# Side-chain requirements of a minibinder for an FMN-binding negative transcriptional regulator

The target is an FMN-binding negative transcriptional regulator from Pseudomonadota: MYVPAHYRTDDPAAILGWLTRFPFGTLVTAGADGLPLATSLPVITEDKGITEGRAAHDITGLTIAAHMARRNPHAAALSTGMPALLVVNGPDAYISPAWYESPVNVPTWDYVGLQIRGRLTVIDDRDGLLDLMHRQIAAFEARTATGWTLDAAPEPHVDRLIQGVVGLRIRVERIDCMQKLSQNKPTDRPTIQAALRASGSDYGPVVAGLMDLVK

The starting design is a 72-residue minibinder: SREERREKARQIYTQEVKIFMDFVDIFGAFGLTLEEYLKKVEKALLKVTPDPEDREIIEEVFAEGIEEIRKQ

The two are predicted to dock like this:
Amino acid sequence: MYVPAHYRTDDPAAILGWLTRFPFGTLVTAGADGLPLATSLPVITEDKGITEGRAAHDITGLTIAAHMARRNPHAAALSTGMPALLVVNGPDAYISPAWYESPVNVPTWDYVGLQIRGRLTVIDDRDGLLDLMHRQIAAFEARTATGWTLDAAPEPHVDRLIQGVVGLRIRVERIDCMQKLSQNKPTDRPTIQAALRASGSDYGPVVAGLMDLVK
Amino acid sequence: SREERREKARQIYTQEVKIFMDFVDIFGAFGLTLEEYLKKVEKALLKVTPDPEDREIIEEVFAEGIEEIRKQ
Repeated sequence: MYVPAHYRTDDPAAILGWLTRFPFGTLVTAGADGLPLATSLPVITEDKGITEGRAAHDITGLTIAAHMARRNPHAAALSTGMPALLVVNGPDAYISPAWYESPVNVPTWDYVGLQIRGRLTVIDDRDGLLDLMHRQIAAFEARTATGWTLDAAPEPHVDRLIQGVVGLRIRVERIDCMQKLSQNKPTDRPTIQAALRASGSDYGPVVAGLMDLVK
Repeated sequence: SREERREKARQIYTQEVKIFMDFVDIFGAFGLTLEEYLKKVEKALLKVTPDPEDREIIEEVFAEGIEEIRKQ
């Protein structure tokens, strides 16, 4: 994927921030007939190097963990070593040319988006699935400031959970992160921000705030 | 009334604090503090606010909020 330099970020801390804030992505793999298979699923990041106090400067050691329903036909098509694409969409907003004071403008969308490429590992053993479920539950329970853990669930419910899912990890090889935030319109930015803040769009005010990340 | 306009400005301020906190890891990755973010928001609002009294209200509300942040 081509990301224009003005819209690109390679900062691992920013990328991890986006994955943490928007953990519900789309896993894409090639199907046997050459058509892509896609599944929407929540992900967590696993990076012992970065999370254990190393400087956030290289995301190629990053692992992303997820699971899907075993009954999903996509689960049957997964194999260890296969290439995988994870698509993560952040906030977005339509930018009307009517909001510009400068002449000669066209409509566009501002947005944040990530494409993560890597190699898949399928996790289908009980101990691996238990570990994955504990890690995912802990990460998502932290978002709600709650303390529920899998240890609170009765063992038959845990067994049904484990039997109903296939786990996966993606060893990350490349991340492309687009932050398109009107960087090419510095003079019009205050007017665009005001219009976004007044909009009825759920992400308009968020996109307006994010425009302050860029020059 | 002036008090109604002041309350609307306070609602904007509060919303922007919430946006910053909801995305704190991302703003922090770019080295932006809450105070610096709020100063940028104020500057952008003033650029689109021609009425002198409305400008004064925005400045008062943001100054009060930023001062509270500094005390904590």

The site on the target is largely helical. One side includes Ala13, Ala14, Gly17, Trp18 and Arg21, and the other extends from Pro190 and Arg197 to Pro205, Val206 and Leu213. The binder meets it mainly through helix 1, with support from helix 2.

All structures and effects on binding described here are computational judgments of a modelled interface, not measurements. Each variant is compared with the template, the best design up to that point.

## 1. Alanine 29 to arginine

Changing binder alanine 29 to arginine is expected to reduce affinity. In helix 1, alanine rests against target Ala13 and Ala14. Arginine trades Ala14 for Gly17 and hydrogen-bonds to the Ala13 backbone, while further contacts appear elsewhere. These gains leave the decline unexplained.

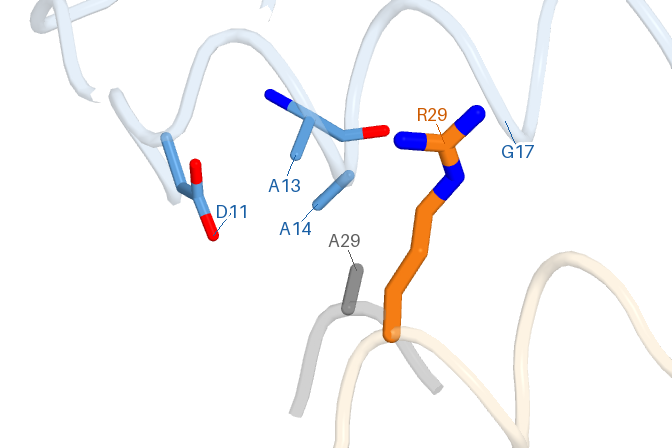
Alanine 29 (gray) to arginine (orange), with target Asp11, Ala13, Ala14 and Gly17 in blue. In every panel, a dashed line is a polar contact in that particular model; the text follows the consensus of the predictions, so the two can differ.

## 2. Isoleucine 19 to leucine

The change of isoleucine 19 to leucine ranks far lower. Isoleucine projects from helix 1 onto target Pro205 and Val206, whereas the leucine variant cannot be placed reliably. Because the residues are isomers, shape probably matters here beyond hydrophobicity alone.

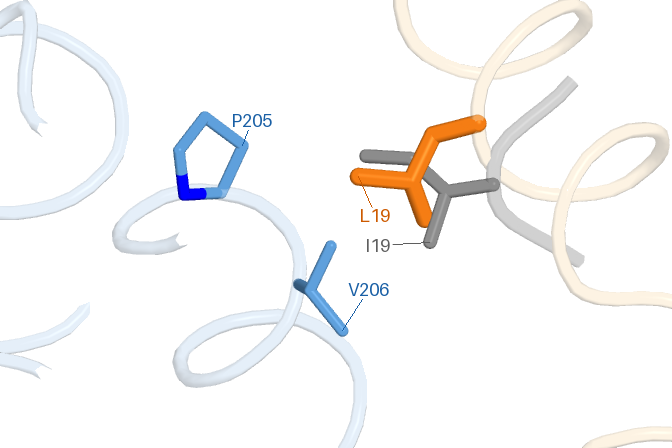
Isoleucine 19 to leucine, beside target Pro205 and Val206.

## 3. Isoleucine 26 to leucine

With isoleucine 26 changed to leucine, the binder is predicted to bind much more weakly. This helix 1 position keeps target Gly17 and Trp18 and adds Ala14, but binder Phe27 loses target Gly209, and binder Ala29 loses Ala14. Moving the side-chain branch may unsettle neighboring packing.

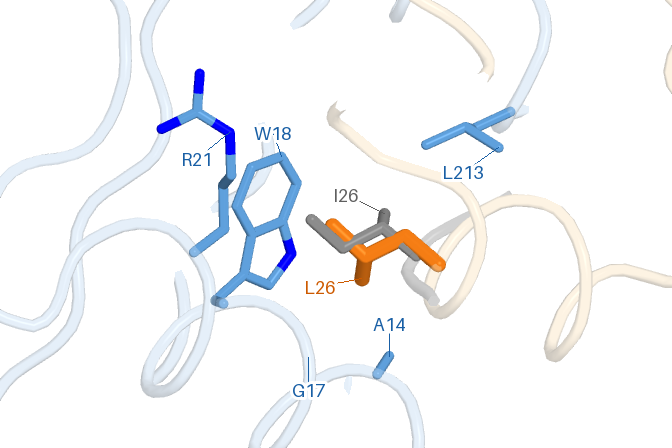
Isoleucine 26 to leucine, near target Ala14, Gly17 and Trp18.

## 4. Aspartate 25 to isoleucine

Changing aspartate 25 to isoleucine is expected to enhance affinity. Aspartate, on helix 1, only grazes target Gly17, while isoleucine lies against both Gly17 and Thr20. A nonpolar group plausibly suits the surface that glycine leaves open. Binder Glu16 and Val41 also gain packing against target Arg197, although binder Ala29 loses target Ala14. This variant becomes the template.

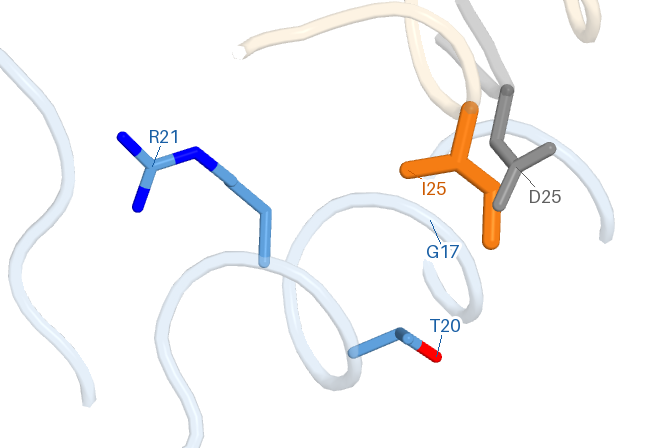
Aspartate 25 to isoleucine, with target Gly17, Thr20 and Arg21.

## 5. Phenylalanine 23 to tryptophan

The variant changing phenylalanine 23 to tryptophan comes out far behind in the prediction. Phenylalanine extends from helix 1 among target Trp18, Arg21, Phe22 and Val206. Tryptophan reaches Pro91 and Tyr203 but leaves Trp18, and binder Asp22 loses its backbone hydrogen bond to Arg21. The larger ring may not fit the same space.

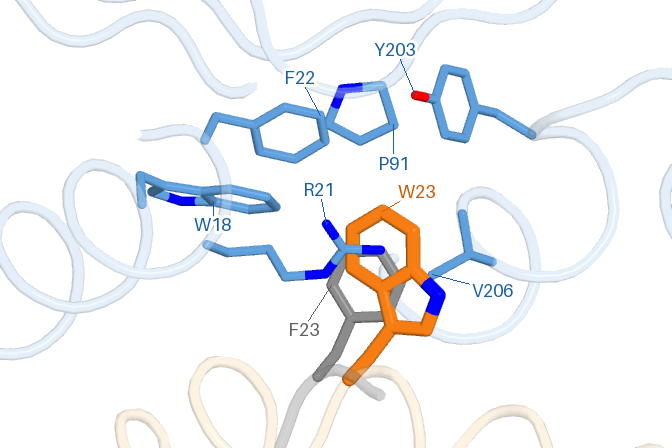
Phenylalanine 23 to tryptophan, among target Trp18, Arg21, Phe22, Pro91, Tyr203 and Val206.

## 6. Isoleucine 25 to arginine

Changing isoleucine 25 to arginine is predicted to destabilize the complex markedly. The packing against target Gly17 and Thr20 disappears, and arginine finds no lasting partner. Both charged residues tried here trail isoleucine, suggesting a preference for nonpolar contact.

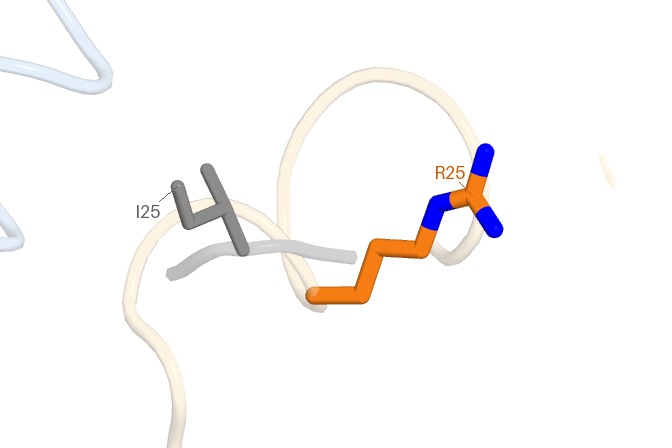
Isoleucine 25 to arginine, with the old binder superimposed on the new pose.

## 7. Isoleucine 19 to alanine

Shortening isoleucine 19 to alanine is expected to reduce affinity sharply. Alanine scarcely reaches target Pro205 and Val206, which isoleucine covers. New contacts elsewhere, including a hydrogen bond from binder Gln15 to the target Arg197 backbone, apparently cannot compensate.

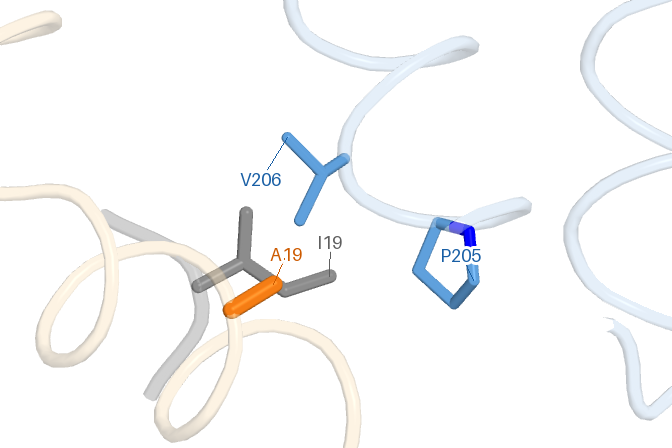
Isoleucine 19 to alanine, opposite target Pro205 and Val206.

## 8. Phenylalanine 30 to tyrosine

The change of phenylalanine 30 to tyrosine ranks higher. The ring, on helix 1, stays against target Ala14 and Leu213, and a hydrogen bond forms with Gln179 on a target strand. The hydroxyl probably helps by engaging a polar partner without sacrificing packing. Tyr30 joins Ile25 in the template.

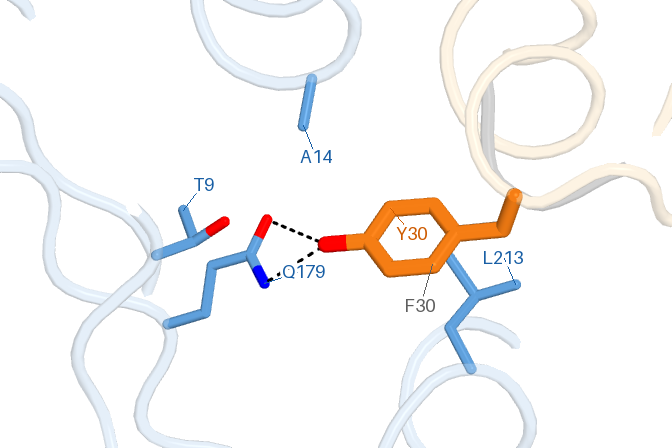
Phenylalanine 30 to tyrosine, with target Thr9, Ala14, Gln179 and Leu213.

## 9. Isoleucine 26 to arginine

Changing isoleucine 26 to arginine puts the design far behind in the prediction. Isoleucine sits against target Gly17 and Trp18, but with arginine no dependable arrangement emerges. A long, charged side chain is probably hard to accommodate on this nonpolar surface.

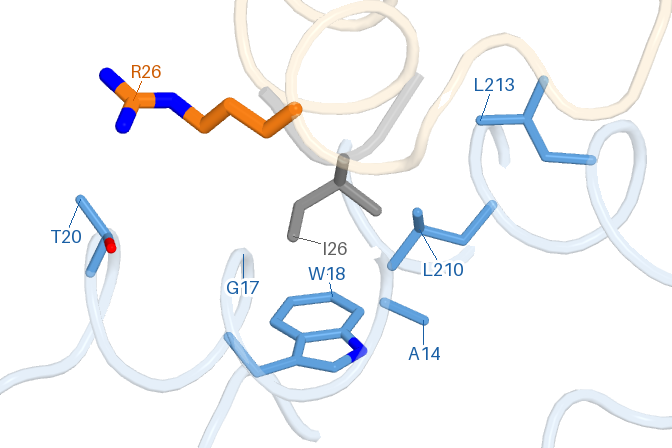
Isoleucine 26 to arginine, near target Gly17, Trp18, Leu210 and Leu213.

## 10. Phenylalanine 27 to leucine

A binder with phenylalanine 27 changed to leucine is predicted to bind far more weakly. In the template, this helix 1 ring contacts target Gly209 and Leu213. Leucine keeps Leu213 and exchanges Gly209 for Trp18, Leu210 and Val214, while binder Glu16, Asp22 and Ala29 lose contacts. The ring may help seat the whole helix.

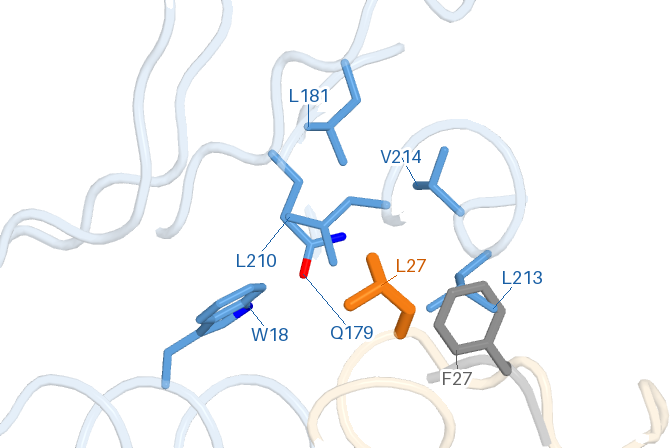
Phenylalanine 27 to leucine, with the old binder overlaid on the new pose near target Trp18, Leu210, Leu213 and Val214.

## 11. Phenylalanine 23 to methionine

The change of phenylalanine 23 to methionine ranks about level with the template. Methionine preserves the contacts with target Trp18, Arg21, Phe22 and Val206 and adds Leu210. Together with the tryptophan result, this suggests that hydrophobic fit matters more than aromaticity. The template retains Phe23.

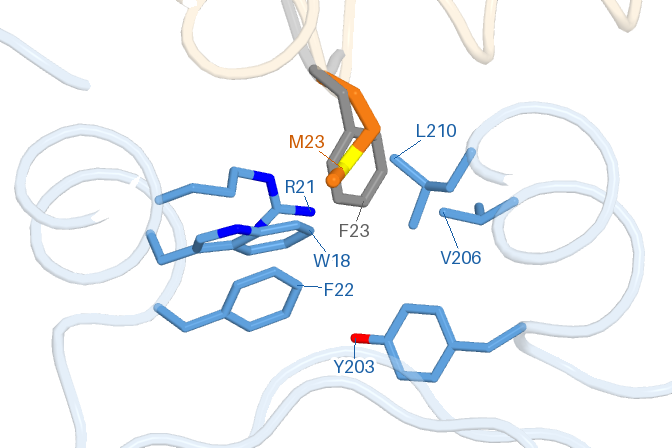
Phenylalanine 23 to methionine, among target Trp18, Arg21, Phe22, Val206 and Leu210.

## 12. Glutamate 16 to threonine

Changing glutamate 16 to threonine is expected to reduce affinity greatly. Glutamate, in helix 1, lies against target Arg197 and forms a salt bridge with it. Threonine, shorter and neutral, makes no persistent target contact. Losing the charge pair likely outweighs new contacts from binder Tyr37 and Val48.

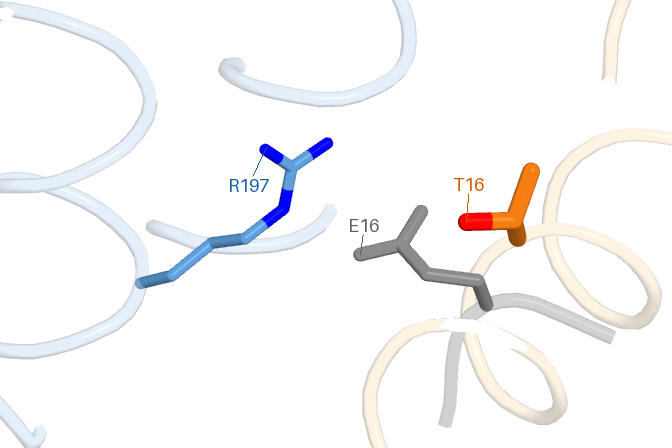
Glutamate 16 to threonine, beside target Arg197.

## 13. Phenylalanine 27 to valine

The change of phenylalanine 27 to valine is predicted to destabilize the complex substantially. Valine keeps target Leu213 and gains Val214 but loses Gly209. The binder shifts, separating its Ile25 from target Gly17 and Thr20, and its Phe23 from target Phe22. As with leucine, a smaller aliphatic group seems unable to replace the ring's support.

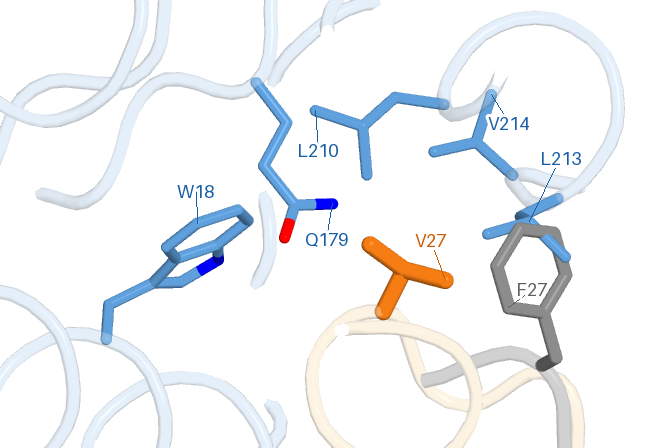
Phenylalanine 27 to valine, with the old binder overlaid on the new pose near target Leu213 and Val214.

## 14. Glutamate 16 to tyrosine

With glutamate 16 changed to tyrosine, the design ranks much lower. Tyrosine cannot reproduce the salt bridge to target Arg197, and the binder's placement becomes uncertain. Aromatic rings can stack against arginine, but that appears to be no substitute for charge here.

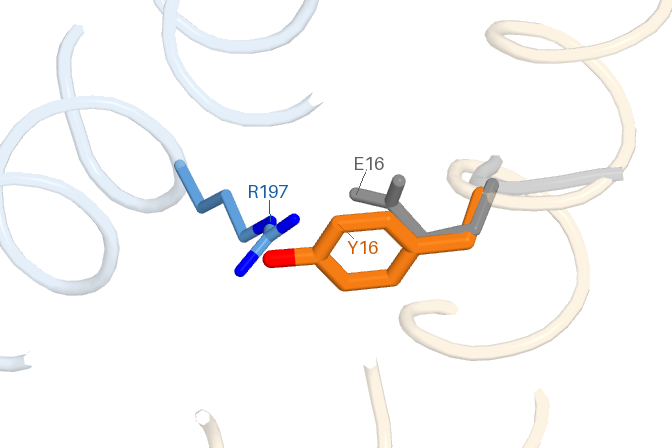
Glutamate 16 to tyrosine near target Arg197, with the variant superimposed on the template's pose.

## 15. Glutamate 16 to arginine

The variant changing glutamate 16 to arginine comes out far behind in the prediction. A positive charge replaces the acidic partner of target Arg197, and no well-defined binding mode results. Repulsion may compound the loss of the salt bridge.

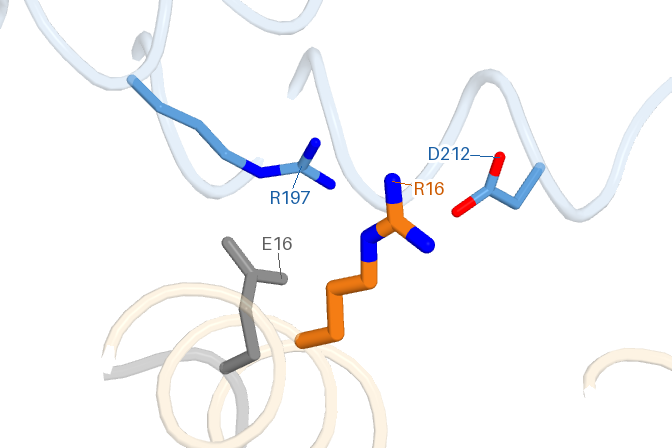
Glutamate 16 to arginine, with target Arg197 and Asp212.

## 16. Isoleucine 19 to valine

Changing isoleucine 19 to valine is predicted to stabilize the complex. Valine maintains the packing against target Pro205 and Val206. Binder Gln15 gains a hydrogen bond to the target Arg197 backbone and binder Phe23 reaches target Tyr203, although binder Asp22 loses a salt bridge to target Arg21.

The alanine variant shows these gains too, so they are not sufficient alone. Valine, β-branched like isoleucine and unlike leucine, may let the helix settle while preserving the packing that alanine gives up. The change is kept.

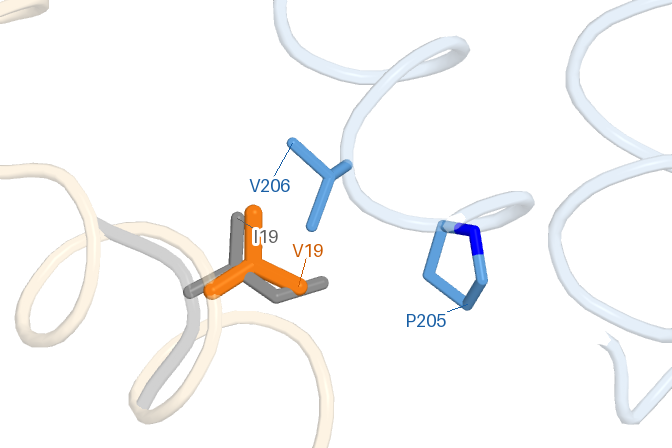
Isoleucine 19 to valine, against target Pro205 and Val206.

## The resulting design and what the target favors

The best design combines Val19, Ile25 and Tyr30, ranks far higher than the start, and has a confidently predicted interface: SREERREKARQIYTQEVKVFMDFVIIFGAYGLTLEEYLKKVEKALLKVTPDPEDREIIEEVFAEGIEEIRKQ

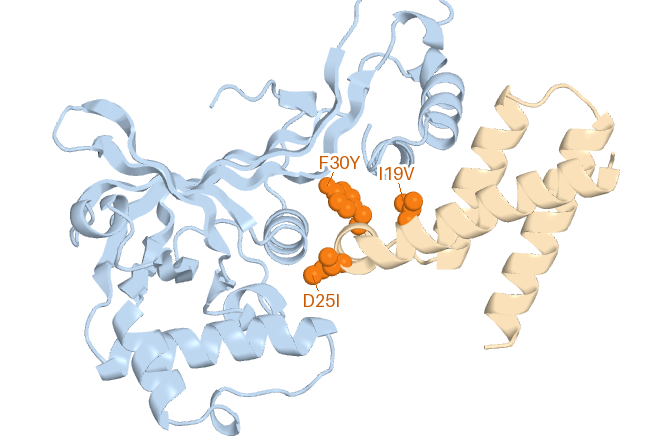
The final complex, with the target pale blue, the binder pale orange and side chains that differ from the start as orange spheres.

The predictions favor an interface carried by binder helix 1, with a hydrophobic center between polar anchors. The anchors are Glu16, paired with target Arg197, and Tyr30, hydrogen-bonded to target Gln179. Between them, position 19 favors a β-branched residue, preferably valine, against target Pro205 and Val206. Position 23 accepts phenylalanine or methionine, positions 25 and 26 favor isoleucine around target Gly17, and position 27 favors phenylalanine over target Gly209 and Leu213.

The predictions disfavor removing the negative charge at binder position 16, leucine or alanine at 19, tryptophan at 23, leucine at 26, smaller aliphatic residues at 27, and arginine at 25, 26 or 29. Added contacts are a poor guide on their own, since several lower-ranked variants gain them while disturbing those already in place.